A helical surface rich in alanine gives a partner little to grip, and when charged side chains stand among its nonpolar ones, covering the hydrocarbon risks taking water away from the charges. This is the problem posed by a site on the VapC45 PIN-like domain-containing protein from Sterolibacteriaceae, approached here with a helical minibinder of 88 residues. All structures and binding effects are computed rather than measured, and they may be mistaken.

Target sequence: MNNASSPDTFTLFVDRDAWSAKLDTALRAAGIPFIAHRDVFAHNTPDEEWLAEAGRRGWLVFTRDQNIRRRPDELKALRDAGVILFALTSGNLSAQETAELAVASWLKITRLAAKTTPPAIFSITRGGEIRRIER

Starting binder sequence: NKSQEYHDMIRKTINLMYNILKNGGFSKKAEKVFKELAKQVESGEELPISKYKEIKKKVKKLKSDLNEIPLIALYFALIRLLNELIAQ

Backbone model:
């Protein structure tokens, strides 16, 4: 269980749709702790399985909003797994824009995660505004 | 307390940028300035508004030294936080 309120104790989990080489490089250069789905799960791993693992580990899921809102089964799996998830709302962000947005948002992400009881879904806009979607 | 929240985020953002500059060696000029900025915000107490305006001016002068990802991303985040706090 993740009890700390500092950036050093949270790990970002980057799903395949959000991942890029530019994001990977930027997170490493910023010293942001992260795990990429592509590095620890097979491409065809069912969402229920990797979401459950992310929940057990207390990873903060970073993904695209399109995947969350269109799949009721995945939304249920997210709630059951007890994850905190941050979804990018813009569908046309470049790899560079995504990397910039993730780094720029990291401290806000950790602040929100520290005061949020899982499960939770937040959106991140192109402008860097973060809002809770689930009531 | 909204201004305290902005100060906390400014302090953390400055510290993160300093750590990136220190570890990456991207600009000795920017590293020195951010080391001093980190000291100025170290206590966690809010500063007079004039101090945040001074910090903003110093950071803006360094934009060309902060053109690497992730530094440019944090540069814009820091300027936005400073603008929000100053506008309080």

The binder's first helix lies against target Ala30, Leu107, Lys108 and Arg111, while its fourth covers target Ala26, Ala29, Ala30, Gln96, Glu100, Val103 and Ala104. Each variant makes one replacement in the working design, the best binder so far, and is judged against it.

What Asp8Ser does to predicted binding is weaken it. Binder Asp8, in the first helix, only grazes target Arg111, yet with serine the binder has no reliable placement. So faint a contact hardly explains the loss, although a carboxylate may attract arginine without touching it closely. Aspartate stays.

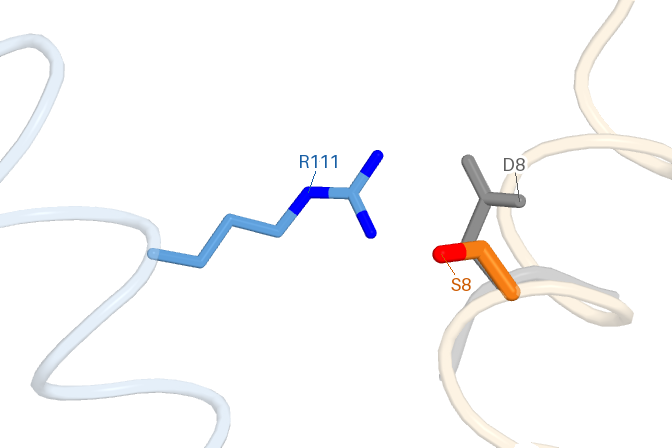
Asp8Ser beside target Arg111, with the old side chain in gray, the new one in orange and the target residue in blue. Throughout, dashed lines are the polar contacts of just the one model drawn; some don't hold up in repeat predictions, and the text doesn't count them.

A note on Met9Leu: predicted binding goes down sharply. Binder Met9, also in the first helix, rests against target Leu107 and Lys108, and the leucine variant yields no convincing complex. Both side chains are hydrophobic, which suggests that shape matters: a slender, flexible methionine may lie where a branched leucine cannot. The replacement is dropped.

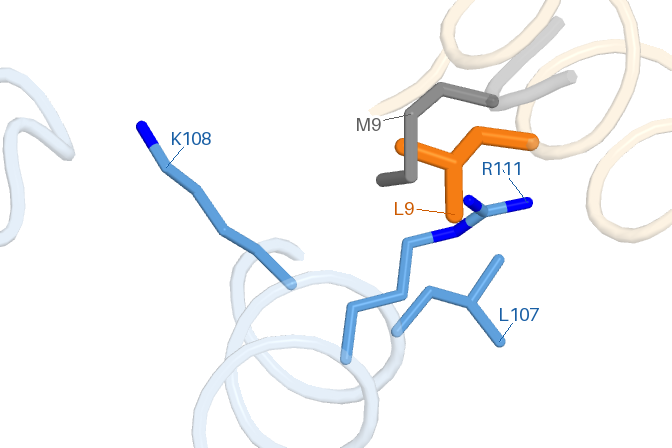
Met9Leu with target Leu107, Lys108 and Arg111.

Met9Asp is likely a setback. The methionine packing against target Leu107 and Lys108 is given up, and no dependable arrangement takes its place. An acid might seem suited to this basic neighborhood, but its charge apparently cannot repay the loss of a long nonpolar chain. Methionine is retained.

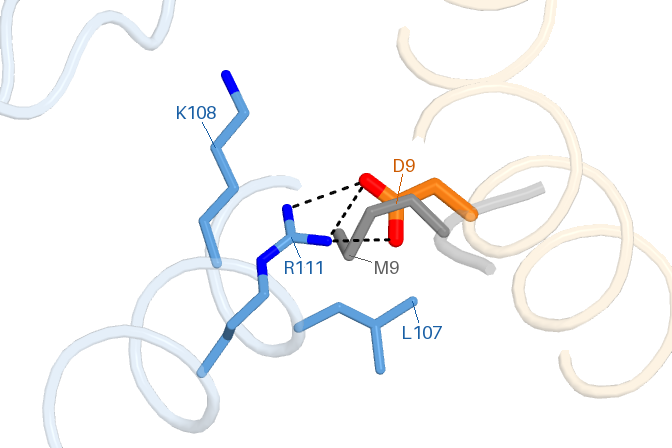
Met9Asp near target Leu107, Lys108 and Arg111.

Leu74Tyr: a much worse binder, by prediction. Binder Leu74, in the fourth helix, meets target Val103 in a simple aliphatic contact, whereas the tyrosine variant cannot be placed with confidence. A rigid ring with a polar tip probably fits this spot poorly, and the starting sequence remains the working design.

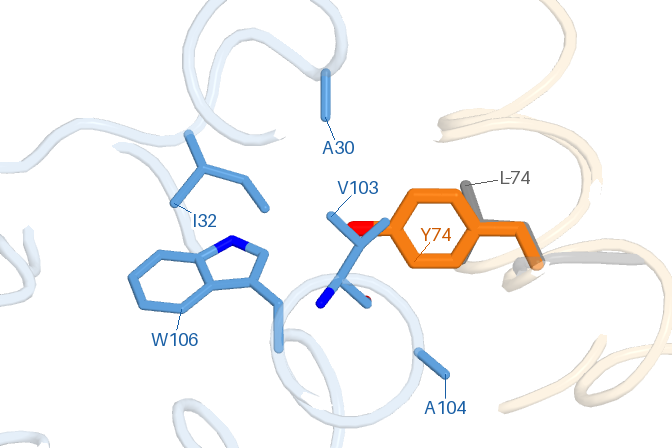
Leu74Tyr laid onto the earlier design's pose, among target Ala30, Ile32, Val103, Ala104 and Trp106.

The expected effect of Lys12Asp is to strengthen binding. Binder Lys12, in the first helix, leans on target Leu107; aspartate preserves that contact and adds a salt bridge to target Arg111. Binder Arg11 now also lies near that arginine, but the new ion pair seems to outweigh any repulsion. This variant becomes the working design.

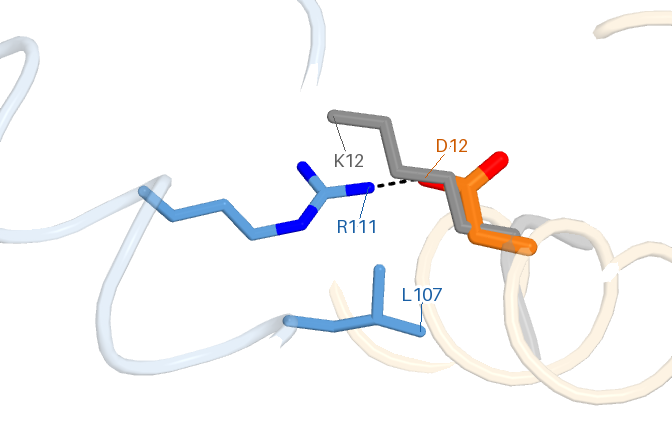
Lys12Asp with target Leu107 and Arg111.

With Pro70Trp, predicted binding falls steeply. In the working design, Pro70 of the binder's fourth helix nestles against target Ala26 and Val103. Tryptophan leaves the docking unresolved, plausibly because an indole needs far more room than the compact proline ring. Proline is kept.

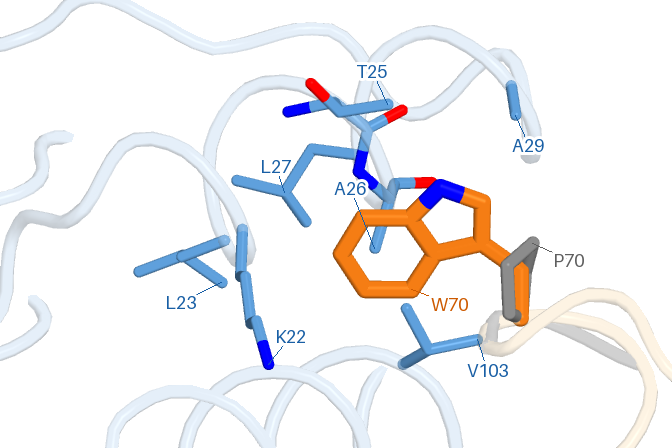
Pro70Trp superimposed on the earlier design's pose, with target residues including Lys22, Ala26, Ala29 and Val103.

Asp8Glu is likely a wash. The longer acid turns binder Asp8's glancing contact with target Arg111 into a salt bridge, without a computed benefit. Taken with the serine result, this suggests that negative charge here matters more than exact pairing, perhaps because binder Asp12 already engages the same arginine. The working design keeps Asp8.

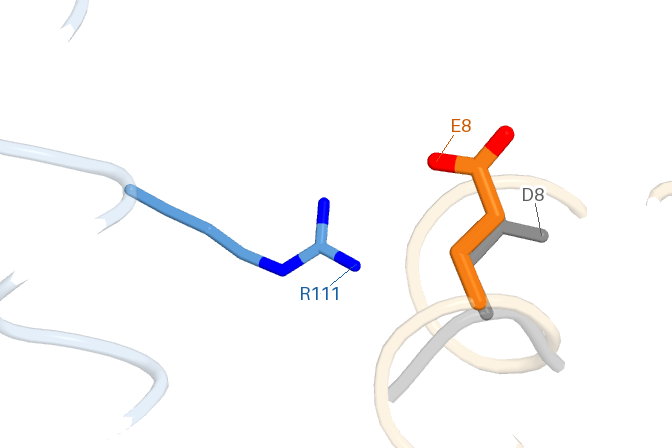
Asp8Glu beside target Arg111.

Met9Glu: a far poorer binder in the model. Binder Met9 now lies along target Leu107 and Arg111, and glutamate gives no trustworthy bound structure. Although it reaches farther than aspartate, it still brings a carboxylate to a place that appears to want flexible nonpolar packing. Methionine again stays.

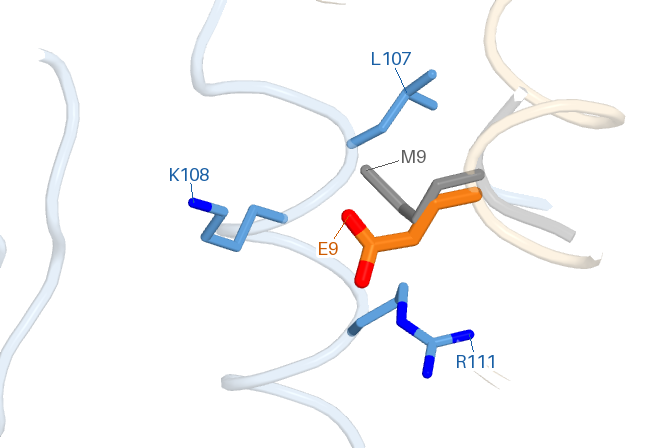
Met9Glu with target Leu107, Lys108 and Arg111.

What Leu74Trp does to modelled binding is weaken it. Where binder Leu74 touches target Val103, tryptophan spreads over target Ala30, Ile32, Val103, Trp106 and Leu107 and hydrogen-bonds to the backbone of that alanine. These contacts belong to a different binding orientation, however. The ring presumably finds room at the expense of the wider fit, a reminder that one well-connected residue need not improve an interface. The variant is set aside.

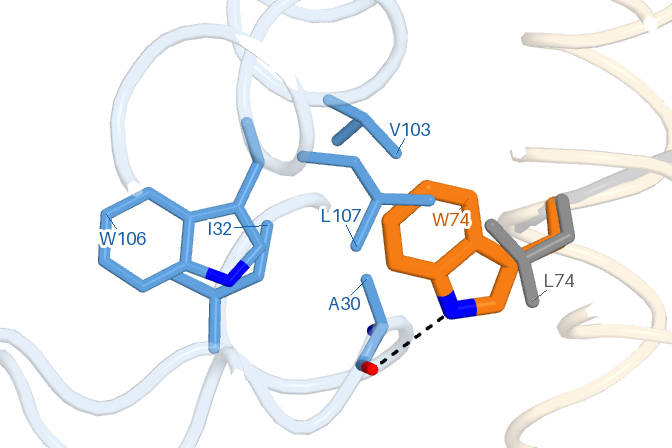
Leu74Trp with the old binder laid onto the new pose, showing target Ala30, Ile32, Val103, Trp106 and Leu107.

A note on Phe76Lys: predicted binding goes up. Binder Phe76, in the fourth helix, has no persistent partner on the target, while lysine forms a salt bridge with target Glu100. Binder Leu16 loses its contact with target Leu107, but exchanging an unengaged ring for a complementary charge appears worth that price. Lys76 joins Asp12 in the working design.

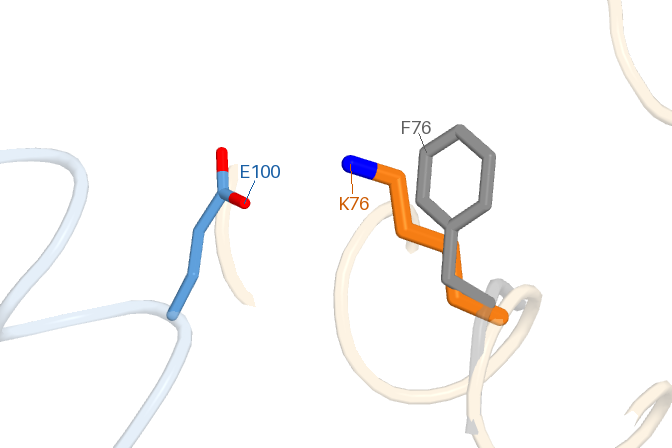
Phe76Lys beside target Glu100.

Pro70Tyr is likely a severe setback. Binder Pro70's fit against target Ala26 and Val103 gives way to an uncertain placement. As with tryptophan, aromatic bulk is a reasonable suspect, though losing proline's restraint on the backbone could contribute in both cases. The replacement is not adopted.

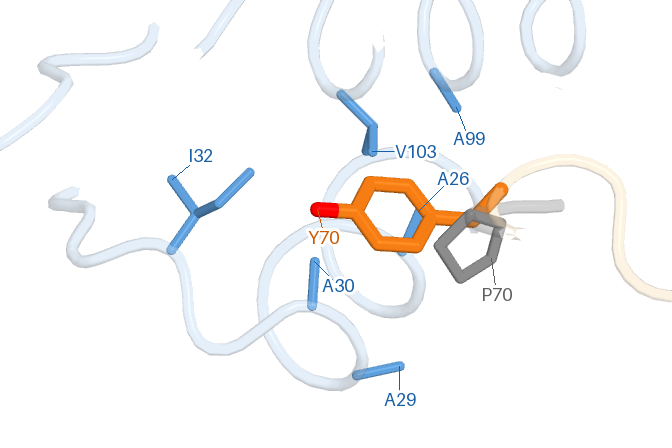
Pro70Tyr laid onto the earlier design's pose, among target Ala26, Ala29, Ala30, Ile32, Ala99 and Val103.

Ala73Lys: a much weaker binder, as computed. The methyl group of binder Ala73, in the fourth helix, sits against target Glu100 and Val103. Lysine could in principle pair with the glutamate, but no credible complex emerges, probably because the helices approach too closely here for a long side chain. Alanine remains.

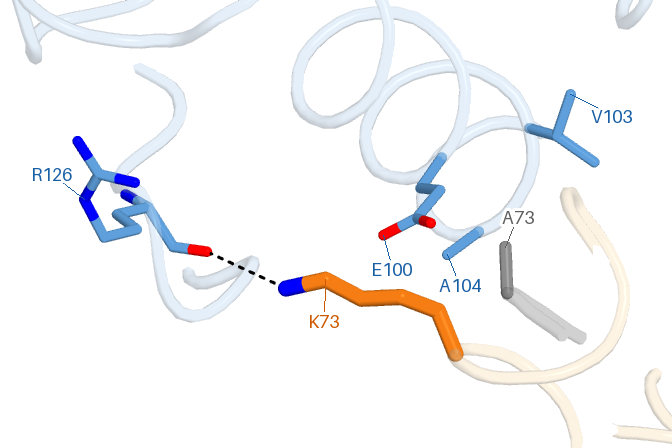
Ala73Lys with target Glu100, Val103, Ala104 and Arg126.

The predicted effect of Ala77Glu is to strengthen binding greatly. In the working design, binder Ala77 of the fourth helix just brushes target Ala104, and glutamate makes only marginal contact with target Ala104 and Lys108. These contacts do not account for so large a gain. Longer-range attraction to the basic patch around target Lys108 is possible, although no salt bridge is seen. Glu77 is carried forward with Asp12 and Lys76.

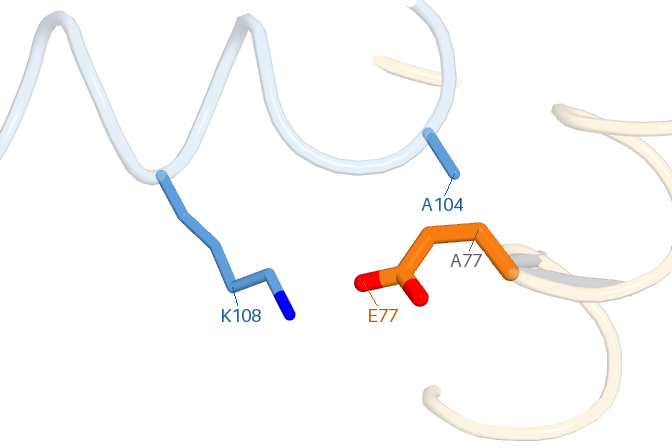
Ala77Glu near target Ala104 and Lys108.

With Ala73Asn, expected binding drops a long way. The close contact of binder Ala73 with target Glu100 and Val103 is replaced by no well-defined interface. Even this modest polar side chain fares badly, which, alongside the lysine result, points to a shortage of room, a cost of burying polar groups, or both. The working design is unchanged.

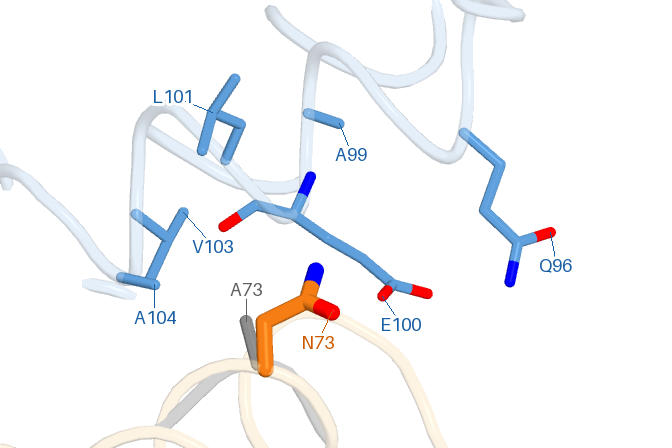
Ala73Asn superimposed on the earlier design's pose, with target residues including Gln96, Glu100, Val103 and Ala104.

Leu74Val is likely neither a gain nor a loss. The shorter side chain scarcely reaches target Val103, on which leucine rests. Elsewhere, binder Pro70 trades target Val103 for Ala29, binder Ala73 and Glu77 settle against target Ala104, and binder Asp12 loses its packing with target Leu107. These adjustments seem to cancel, so the position appears to accept a smaller aliphatic group more readily than an aromatic one. Leucine is retained.

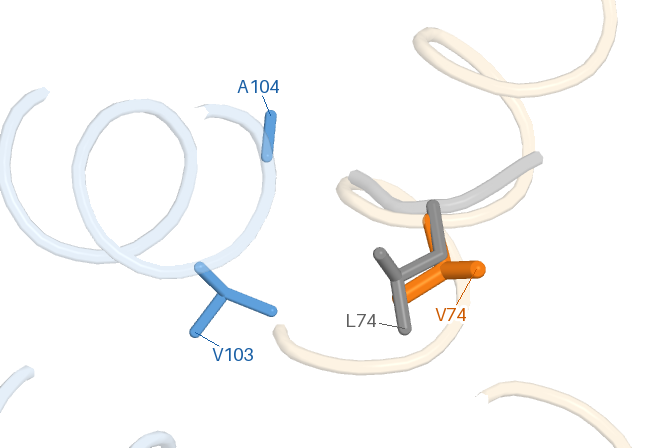
Leu74Val with target Val103 and Ala104.

Thr13Trp: a far worse binder, by prediction. Binder Thr13, in the first helix, lies at the edge of contact with target Leu107. A larger residue might extend that contact, but the tryptophan variant finds no secure position, suggesting that the gap is too small for an indole. Threonine stays.

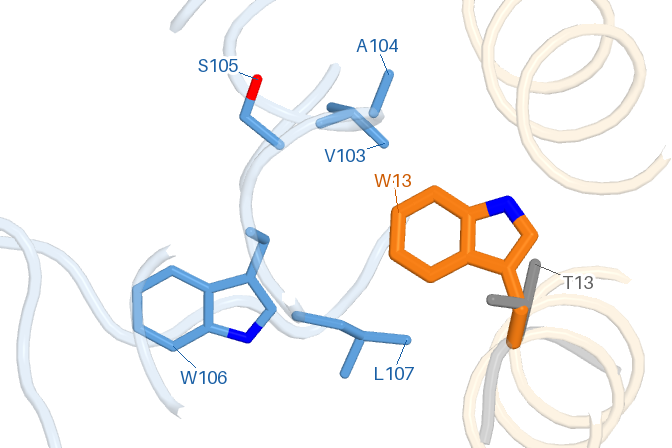
Thr13Trp laid onto the earlier design's pose, beside target Val103 through Leu107.

What Leu85Gln does to predicted binding is leave it about as it is. At this position, late in the binder's fourth helix, neither leucine nor glutamine keeps up any contact with the target, which is presumably why the change in polarity matters little. The replacement is not carried forward.

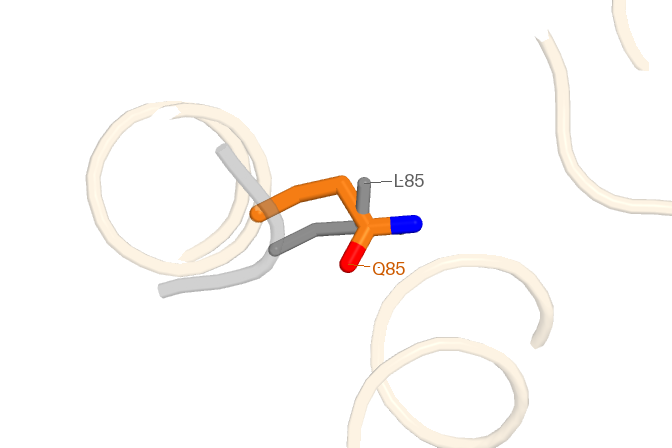
Leu85Gln, with no target residue near enough to be drawn.

A note on Ile20Trp: computed binding goes down markedly. Binder Ile20, in the first helix, covers target Ala30, and with tryptophan the bound arrangement becomes doubtful. An alanine leaves the target backbone close to the surface, so there may be no recess to receive a broad ring. Isoleucine is kept.

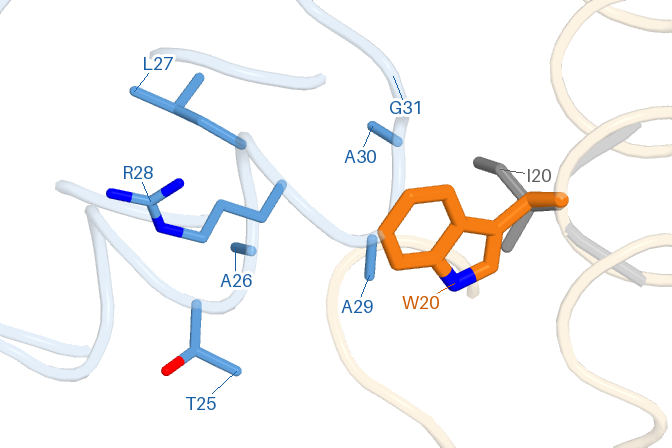
Ile20Trp superimposed on the earlier design's pose, beside target Thr25 through Gly31.

The best design overall is Lys12Asp + Phe76Lys + Ala77Glu, which is predicted to bind far better than the start and has a confidently modelled interface.

Its sequence: NKSQEYHDMIRDTINLMYNILKNGGFSKKAEKVFKELAKQVESGEELPISKYKEIKKKVKKLKSDLNEIPLIALYKELIRLLNELIAQ

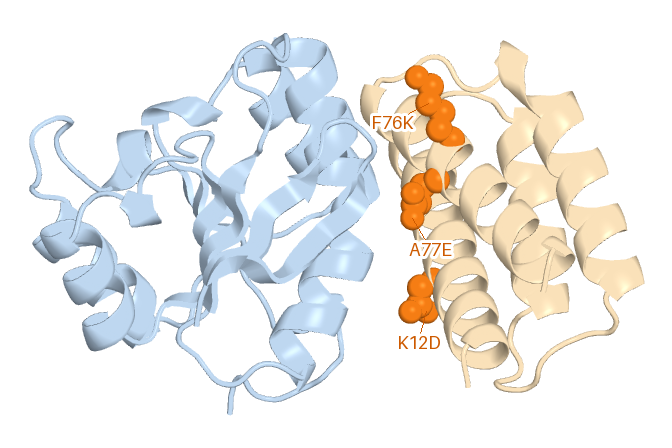
The whole final complex, with the target in pale blue, the binder in pale orange and the side chains that differ from the start as orange spheres.

For this target, the predictions favor a compact nonpolar center supplied by the binder's fourth helix. Binder Ile69, which is never varied, spans target Lys22, Ala26, Gln96, Ala99 and Glu100, while binder Pro70, Ala73 and Leu74 gather around target Val103. Proline and alanine are best left in place, and position 74 accepts leucine or valine. From the first helix, binder Ile20 offers an aliphatic cover for target Ala30, and binder Met9 lays a flexible chain along target Leu107, Lys108 and Arg111, a role that neither leucine nor an acid fills.

Around that center, the predictions favor complementary charge: acids at binder positions 8 and 12 near target Arg111, lysine at binder position 76 opposite target Glu100, and glutamate at binder position 77 near target Lys108, though the reason for this last preference is uncertain. They disfavor large aromatic rings at binder positions 13, 20, 70 and 74, larger polar side chains at 73, and negative charge gained at the cost of Met9.